A tryptophan on a helix was the most distinctive residue of the binding site on this target, a bacterial toxin. Around it lay other hydrophobic side chains, with acidic residues nearby. The binder was a nanobody (VHH), and residues are numbered sequentially along each chain, not by an antibody scheme. All structures and effects on binding were computed judgements about a predicted interface, not measurements.

Target sequence: MPIIRTRPLAFDDLAEIWSYIAEDSLNRADTFIDSIDRKFHELARSPHIGRSRNELLQGLCSFPVGRYIIFYLIIPGGIEVVRVLHASRDIDEQLNPQE

Starting nanobody: EVKLVESGGGLVQPGGSLRLSCAASGFSIRAYIMAWYRQTPGKQRDLVADISIRGSANYGDSVKGRFTISRDNTKNTVYLQMNSLKPEDTAVYYCTAIAAFTIGGRRQVQSWGQGTQVTVSS

Modelled complex:
């Protein structure tokens, strides 16, 4: 089984996404989070299908899901999810506020 | 770091009132069901009240009509207004947060805080 590790800040990102969508529809919020979880499993099996984002952080990869982008690192046996951010946000500031 | 910090406990006479606060840091409570539990020595923690993400509240039978749970997402805090306090309400009160969504088939549950002591005696 591939390894999926999710950083605490990425859990907070998921909570914000769920909360935003749930203002309109609880069902749509749950469905979208499920689609992100399915993508986590796909990425863990095939980590190199994401786009290399070394300009943001060495070793970082990204993959879009709807209007959001999954940011992850490749680890032995799978992935580590770093953030899940809306595509319109300032990605540099969100990933590395002190770097 | 993720933390829940309970406060507002104290010593009060029967019939008195207290307002408990649970401040969250390191995460946003917006997507979490928030709950208060209480525990007396040697017993399991009992549910006192919970409040959904949209503000719908449920209460244990022994506190219904006397306690009011509320949330303020902008202050990242949940409250328990306790009125008409009885000696039976004496306990350590804890708050917890349970994610309203699942990921990987699980709900994220945040760790309990240290609790706040409520003592109701003459």
């Amino acid at each position: 089984m591939p390894i999926i590790r999710t950083r605490p800040l990425a859990f907070d990102d998921l909570a914000e996404i769920w909360s935003y969508i749930a203002e309109d529809s609880l069902n749509r919020a749950d469905t979208f989070i499920d689609s992100i979880d399915r993508k986590f499993h796909e990425l863990a099996r095939s980590p190199h299908i994401g786009r290399s984002r070394n300009e943001l952080l060495q070793g970082l990869c990204s993959f879009p899901v709807g209007r959001y982008i999954i940011f992850y690192l490749i680890i032995p046996g799978g992935i580590e999810v770093v953030r899940v951010l809306h595509a319109s946000r300032d990605i540099d500031e969100q990933l590395n506020p002190q770097e | 770091e993720v933390k829940l910090v309970e406060s507002g406990g104290g010593l009060v006479q029967p019939g008195g009132s207290l307002r408990l606060s649970c401040a969250a840091s390191g995460f946003s409570i917006r997507a979490y069901i928030m709950a208060w539990y209480r525990q007396t020595p040697g017993k399991q923690r009992d549910l006192v009240a919970d409040i959904s993400i949209r503000g719908s509240a449920n209460y244990g039978d022994s506190v219904k009509g006397r306690f009011t749970i509320s949330r303020d997402n902008t202050k990242n805090t949940v409250y328990l207004q306790m009125n008409s306090l009885k000696p039976e309400d004496t306990a350590v009160y804890y708050c917890t947060a349970i994610a309203a969504f699942t990921i990987g088939g699980r709900r994220q549950v945040q760790s309990w805080g240290q609790g706040t002591q409520v003592t109701v005696s003459s």

In the starting model, the nanobody's Ala31 (CDR1), Ile53 (CDR2), Ala100 and Phe101 (both CDR3) gathered around target Trp18, while Ile103 and Gly104, further along CDR3, reached target Asp37. Each variant was made from, and compared with, the best design so far, called the template.

Phe101Leu was predicted to diminish binding greatly. The phenylalanine ring had rested against target Leu14, Ala15, Trp18 and Ile33, a hydrophobic patch on the helices. With leucine, the nanobody could not be placed reliably, which suggested that hydrophobicity alone was insufficient here.

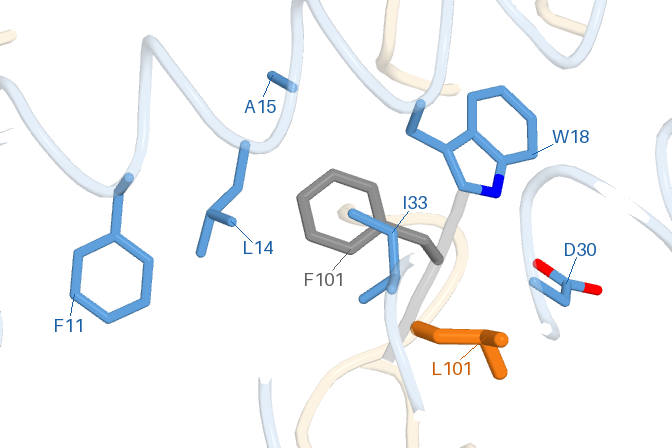
Phe101Leu is laid onto the template's pose, with the old side chain gray, the new one orange and target residues, including Leu14, Trp18 and Ile33, blue. In every panel, a dashed line is a polar contact in that particular model; the description keeps to bonds found in a majority of the models.

Phe101Trp also gave a large predicted loss. Tryptophan kept an aromatic ring, yet no convincing complex emerged. Its indole may have been too bulky for the space between target Leu14, Trp18 and Ile33.

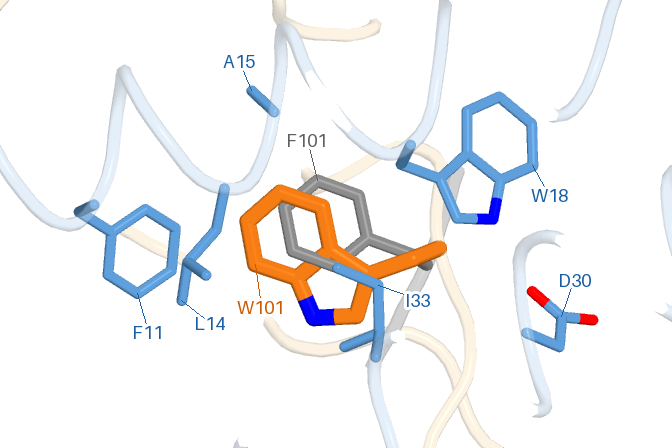
Phe101Trp is shown among target Leu14, Ala15, Trp18 and Ile33.

With Phe101Met, the modelled interaction got weaker, though less severely. The binding arrangement was again uncertain. Flexible methionine might have adapted to the patch better than leucine or tryptophan, without replacing the flat phenyl ring.

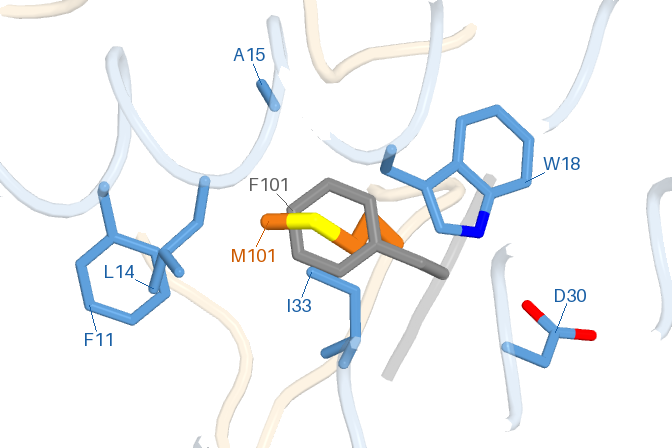
Phe101Met appears beside target Leu14, Trp18 and Ile33.

In CDR1, the predicted effect of Arg30Tyr was negative. Arginine had only grazed target Ser19, and the variant had no dependable pose, so direct contacts did not explain the result. Losing a positive charge near an acidic surface may have mattered.

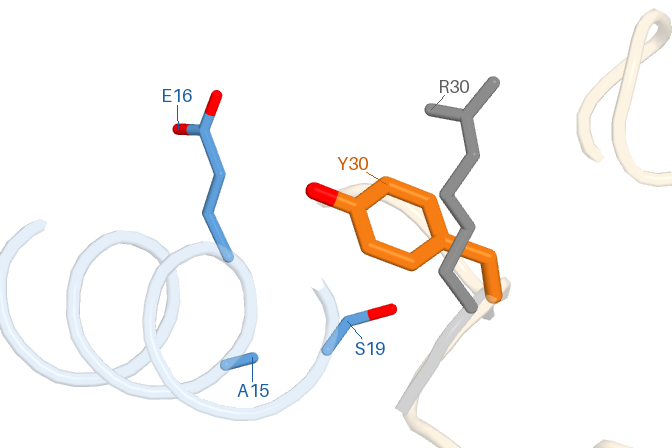
Arg30Tyr is shown with target Ala15, Glu16 and Ser19.

Predicted binding was much weaker with Phe101Val. No trustworthy pose remained, and the short, branched valine probably could not span the patch from target Trp18 to Ile33 as phenylalanine had.

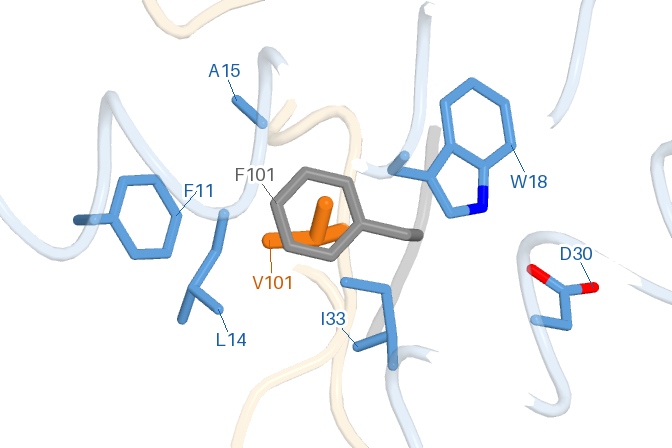
Phe101Val is drawn with target Leu14, Ala15, Trp18 and Ile33.

Arg30Gly brought a predicted loss. It removed the side chain that had brushed target Ser19 and left the docking uncertain. Glycine could have loosened the loop, but the loss of charge, shared with the tyrosine variant, offered one possible explanation for both.

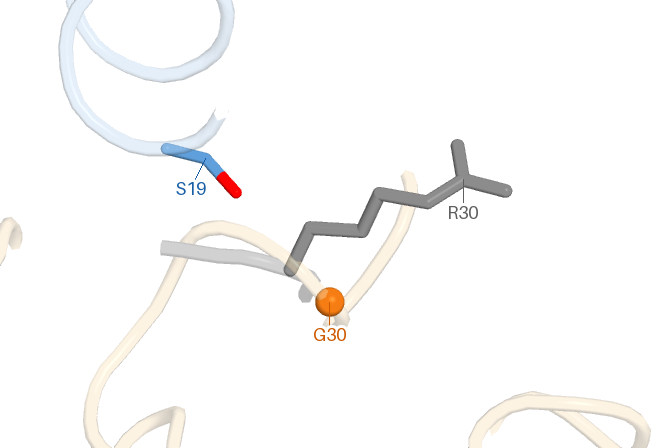
Arg30Gly appears near target Ser19.

Ile103Asn had a strongly negative predicted effect. Isoleucine had lain against target Phe11, Leu14 and Asp37, whereas the variant found no reliable placement. Asparagine is similar in size but polar, and burying its amide against a largely hydrophobic surface was probably costly.

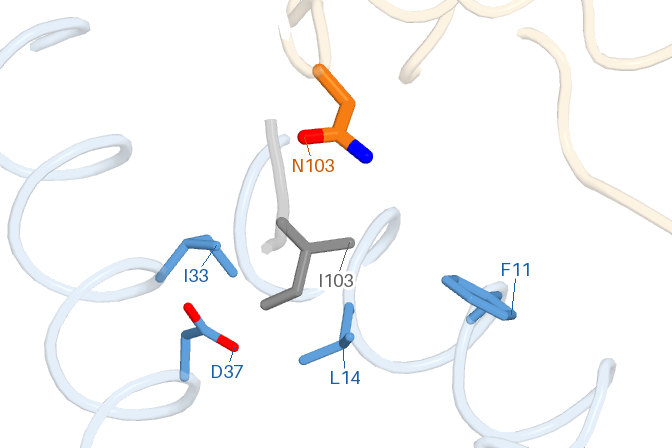
Ile103Asn is laid onto the template's pose beside target Phe11, Leu14, Ile33 and Asp37.

Gln110Lys was predicted to boost binding. This CDR3 glutamine had made no lasting contact, but lysine formed a salt bridge with target Asp12 and leaned on target Phe11, a natural pairing for a hydrocarbon stem with a charged tip. In CDR1, Arg30 gained a salt bridge to target Glu16, Ala31 touched the same glutamate, and Tyr32 hydrogen-bonded to target Asp12. Meanwhile, nanobody Ile103 left target Leu14, and Gly104 lost its backbone hydrogen bond to target Asp37. This variant became the template.

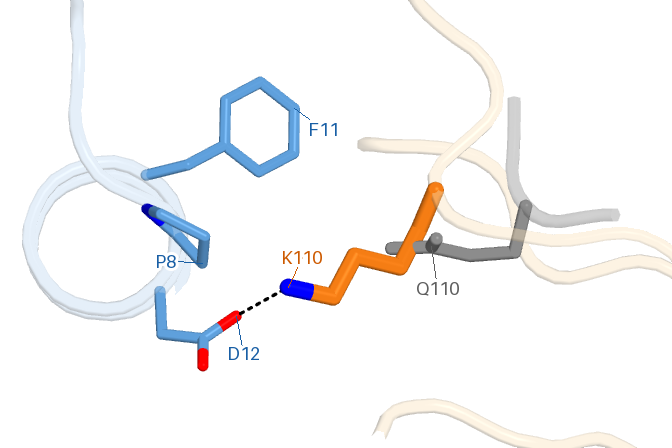
Gln110Lys is shown with target Pro8, Phe11 and Asp12.

On that background, Phe101Tyr weakened the modelled interaction. Tyrosine still met target Leu14, Ala15, Trp18 and Ile33, but lacked the contact with target Phe11 that phenylalanine made in this template. The added hydroxyl seemed poorly suited to such nonpolar surroundings.

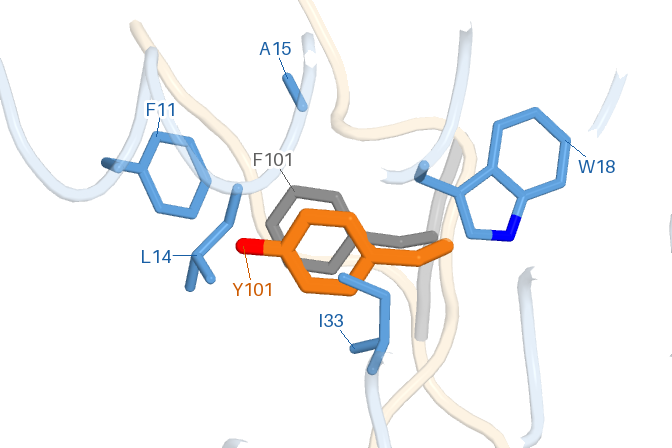
Phe101Tyr appears among target Phe11, Leu14, Ala15, Trp18 and Ile33.

Phe101Asp produced a large predicted loss. The ring's hydrophobic contacts gave way to a complex that could not be modelled with confidence. Aspartate probably both underfilled the space and brought a charge that was expensive to bury.

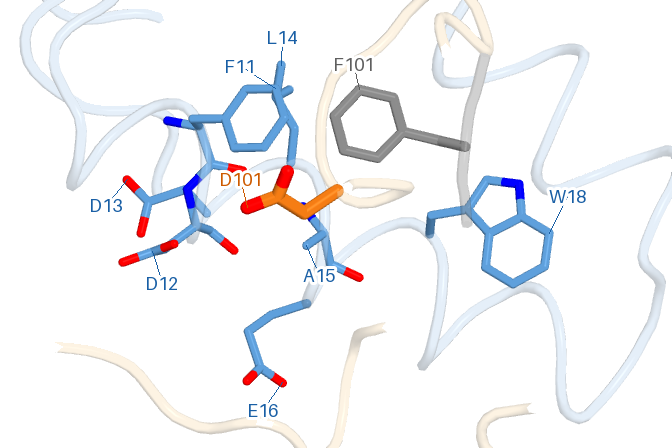
Phe101Asp is laid onto the template's pose near target Phe11, Leu14, Ala15 and Trp18.

For Phe27Asn, in CDR1, predicted binding was far weaker. Phenylalanine had scarcely reached target Asp12, so its contacts did not account for the variant's lack of a settled pose. An aromatic residue here often packs into the nanobody itself, and it may have supported the shape of the loop.

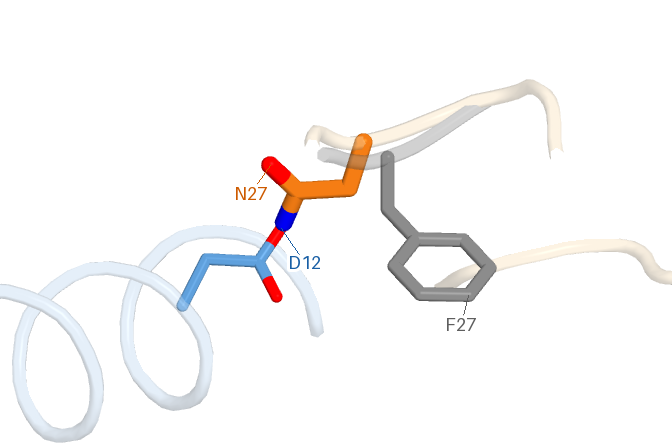
Phe27Asn is overlaid on the template's pose beside target Asp12.

Tyr32Gly was predicted to diminish binding sharply. Tyrosine had covered target Phe11 and Ala15 while hydrogen-bonding to Asp12. Glycine had no side chain for either job, and the nanobody's position became uncertain.

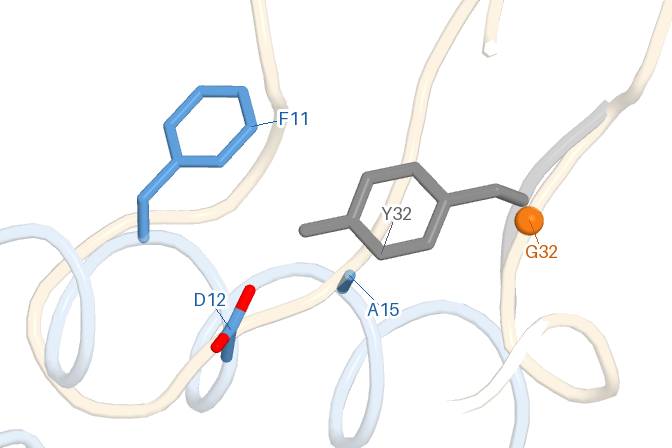
Tyr32Gly is laid onto the template's pose with target Phe11, Asp12 and Ala15.

The modelled interaction got much weaker with Ala99Val. This CDR3 alanine had sat against target Phe11, and valine yielded no credible arrangement. Its extra methyl groups may have crowded the target ring or the nanobody's own loops.

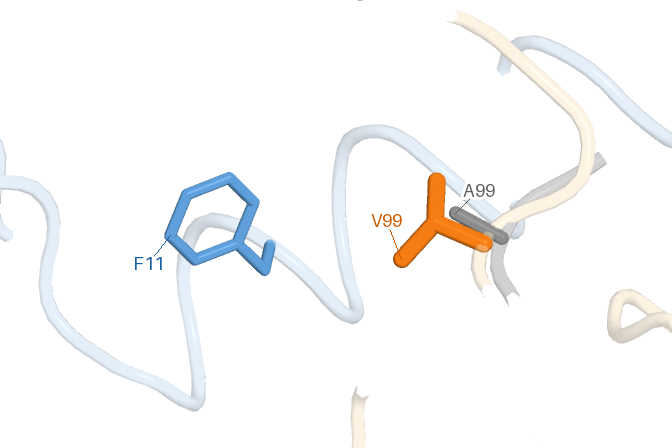
Ala99Val is shown next to target Phe11.

Tyr32Arg led to a large predicted loss. Although arginine could in principle have paired with target Asp12, no well-defined complex resulted. Together with the glycine variant, this suggested that the tyrosine ring's fit against target Phe11 and Ala15 mattered, and that a complementary charge could not replace it.

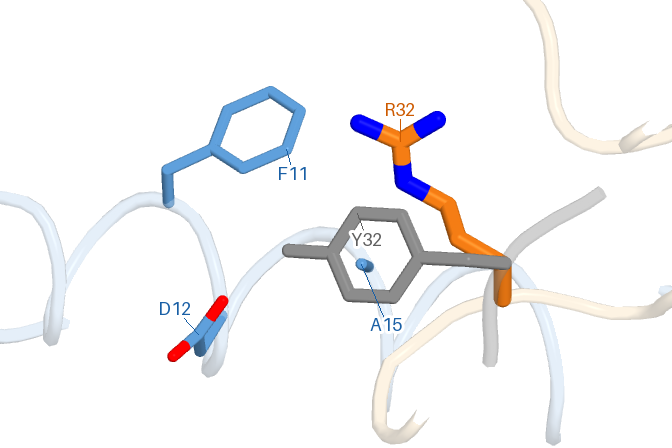
Tyr32Arg is drawn with target Phe11, Asp12 and Ala15.

Ile103Asn, repeated on the template carrying Lys110, again had a strongly negative predicted effect. Here isoleucine had only skimmed target Ile33 and Asp37, too little to explain why the variant had no reliable pose. Still, the same outcome on both backgrounds pointed to a need for a hydrophobic side chain.

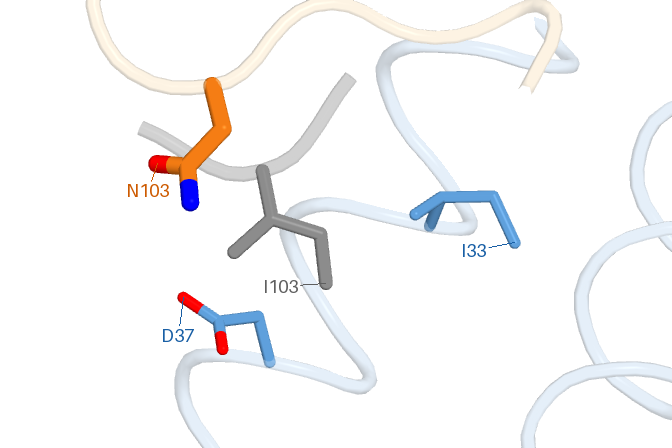
Ile103Asn is overlaid on the template's pose near target Ile33 and Asp37.

Gly104Leu gave a predicted gain. Glycine had held no consistent contact in this template, whereas leucine reached target Ile4, on a strand, and Phe40, on a helix, and its backbone hydrogen-bonded to target Asp37. Neighbouring nanobody Ile103 settled against target Phe11, Ile33 and Phe40, while Tyr32, Ala99 and Phe101 of the nanobody lost touch with target Phe11. Covering more hydrophobic surface apparently outweighed those losses, and Leu104 joined Lys110 in the template.

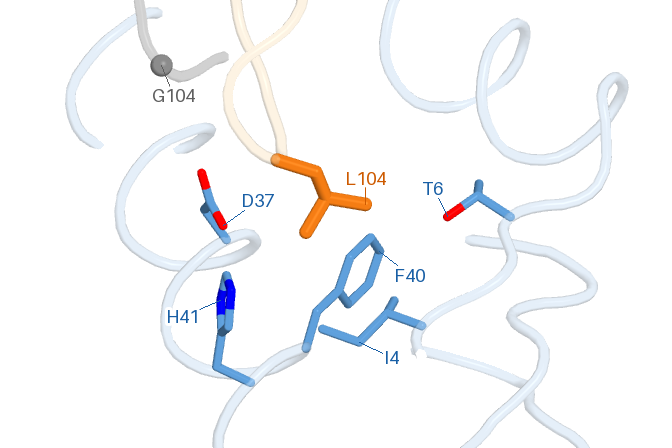
Gly104Leu is shown with the old binder laid onto the new pose, beside target Ile4, Asp37 and Phe40.

With Leu104Ile, predicted binding was weaker. Isoleucine kept the contact with target Ile4 and the backbone bond to Asp37, but missed Phe40. Nanobody Ile103 also came away from target Phe11 and Ile33, although nanobody Tyr32, Ala99 and Phe101 returned to Phe11. Since the two side chains are isomers, branching closer to the backbone probably spoiled the fit, and leucine was retained.

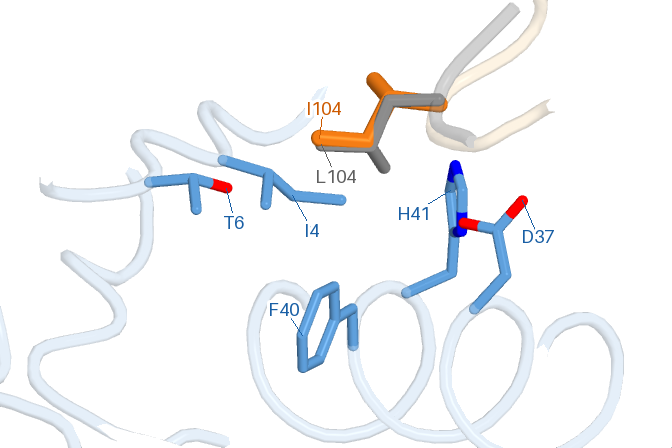
Leu104Ile appears with target Ile4, Thr6, Asp37, Phe40 and His41.

Ile53Val, in CDR2, made the modelled interaction stronger. Both side chains rested on target Trp18, so the local contact did not explain the difference. Elsewhere, the nanobody gained contacts from Ala31 to target Trp18, Tyr32 to target Phe11 and Arg54 to target Leu26. It lost those from Arg30 and Ala31 to target Glu16, and the hydrogen bond from Tyr32 to target Asp12. The smaller valine may have let the loops reseat, exchanging polar links for better packing, and it was carried forward.

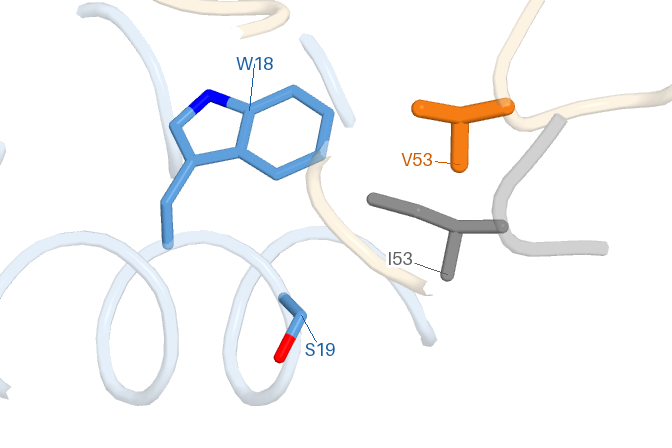
Ile53Val is shown beside target Trp18 and Ser19.

The best design overall was Ile53Val + Gly104Leu + Gln110Lys, with a confidently modelled interface and predicted binding far stronger than at the start.

Final nanobody: EVKLVESGGGLVQPGGSLRLSCAASGFSIRAYIMAWYRQTPGKQRDLVADISVRGSANYGDSVKGRFTISRDNTKNTVYLQMNSLKPEDTAVYYCTAIAAFTILGRRQVKSWGQGTQVTVSS

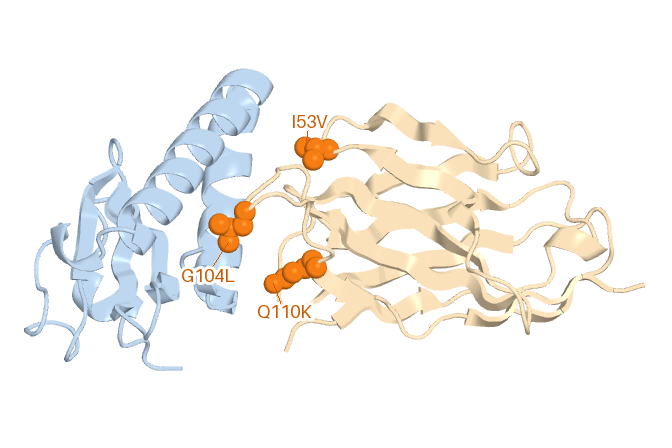
The whole final complex shows the target in pale blue and the nanobody in pale orange, with the side chains of Val53, Leu104 and Lys110 as orange spheres.

The predictions favored a binder that covered this toxin's hydrophobic surface with closely fitted side chains, chiefly from CDR3. At the centre, nanobody Phe101 lay against target Phe11, Leu14, Ala15, Trp18 and Ile33, and was preferred to every replacement tried. Position 103 favored hydrophobic isoleucine, and position 104 a leucine reaching toward target Ile4, with its backbone bonded to target Asp37. Around this core, the preferred binder residues were an aromatic Tyr32 over target Phe11 and Ala15, a compact Val53 on target Trp18 and a positive Lys110 opposite target Asp12. On the nanobody, the predictions argued against polar side chains at 101 or 103, extra bulk at 99, isoleucine in place of leucine at 104, and the replacements tried for Phe27 and Arg30, which seemed to matter even when they hardly touched the target.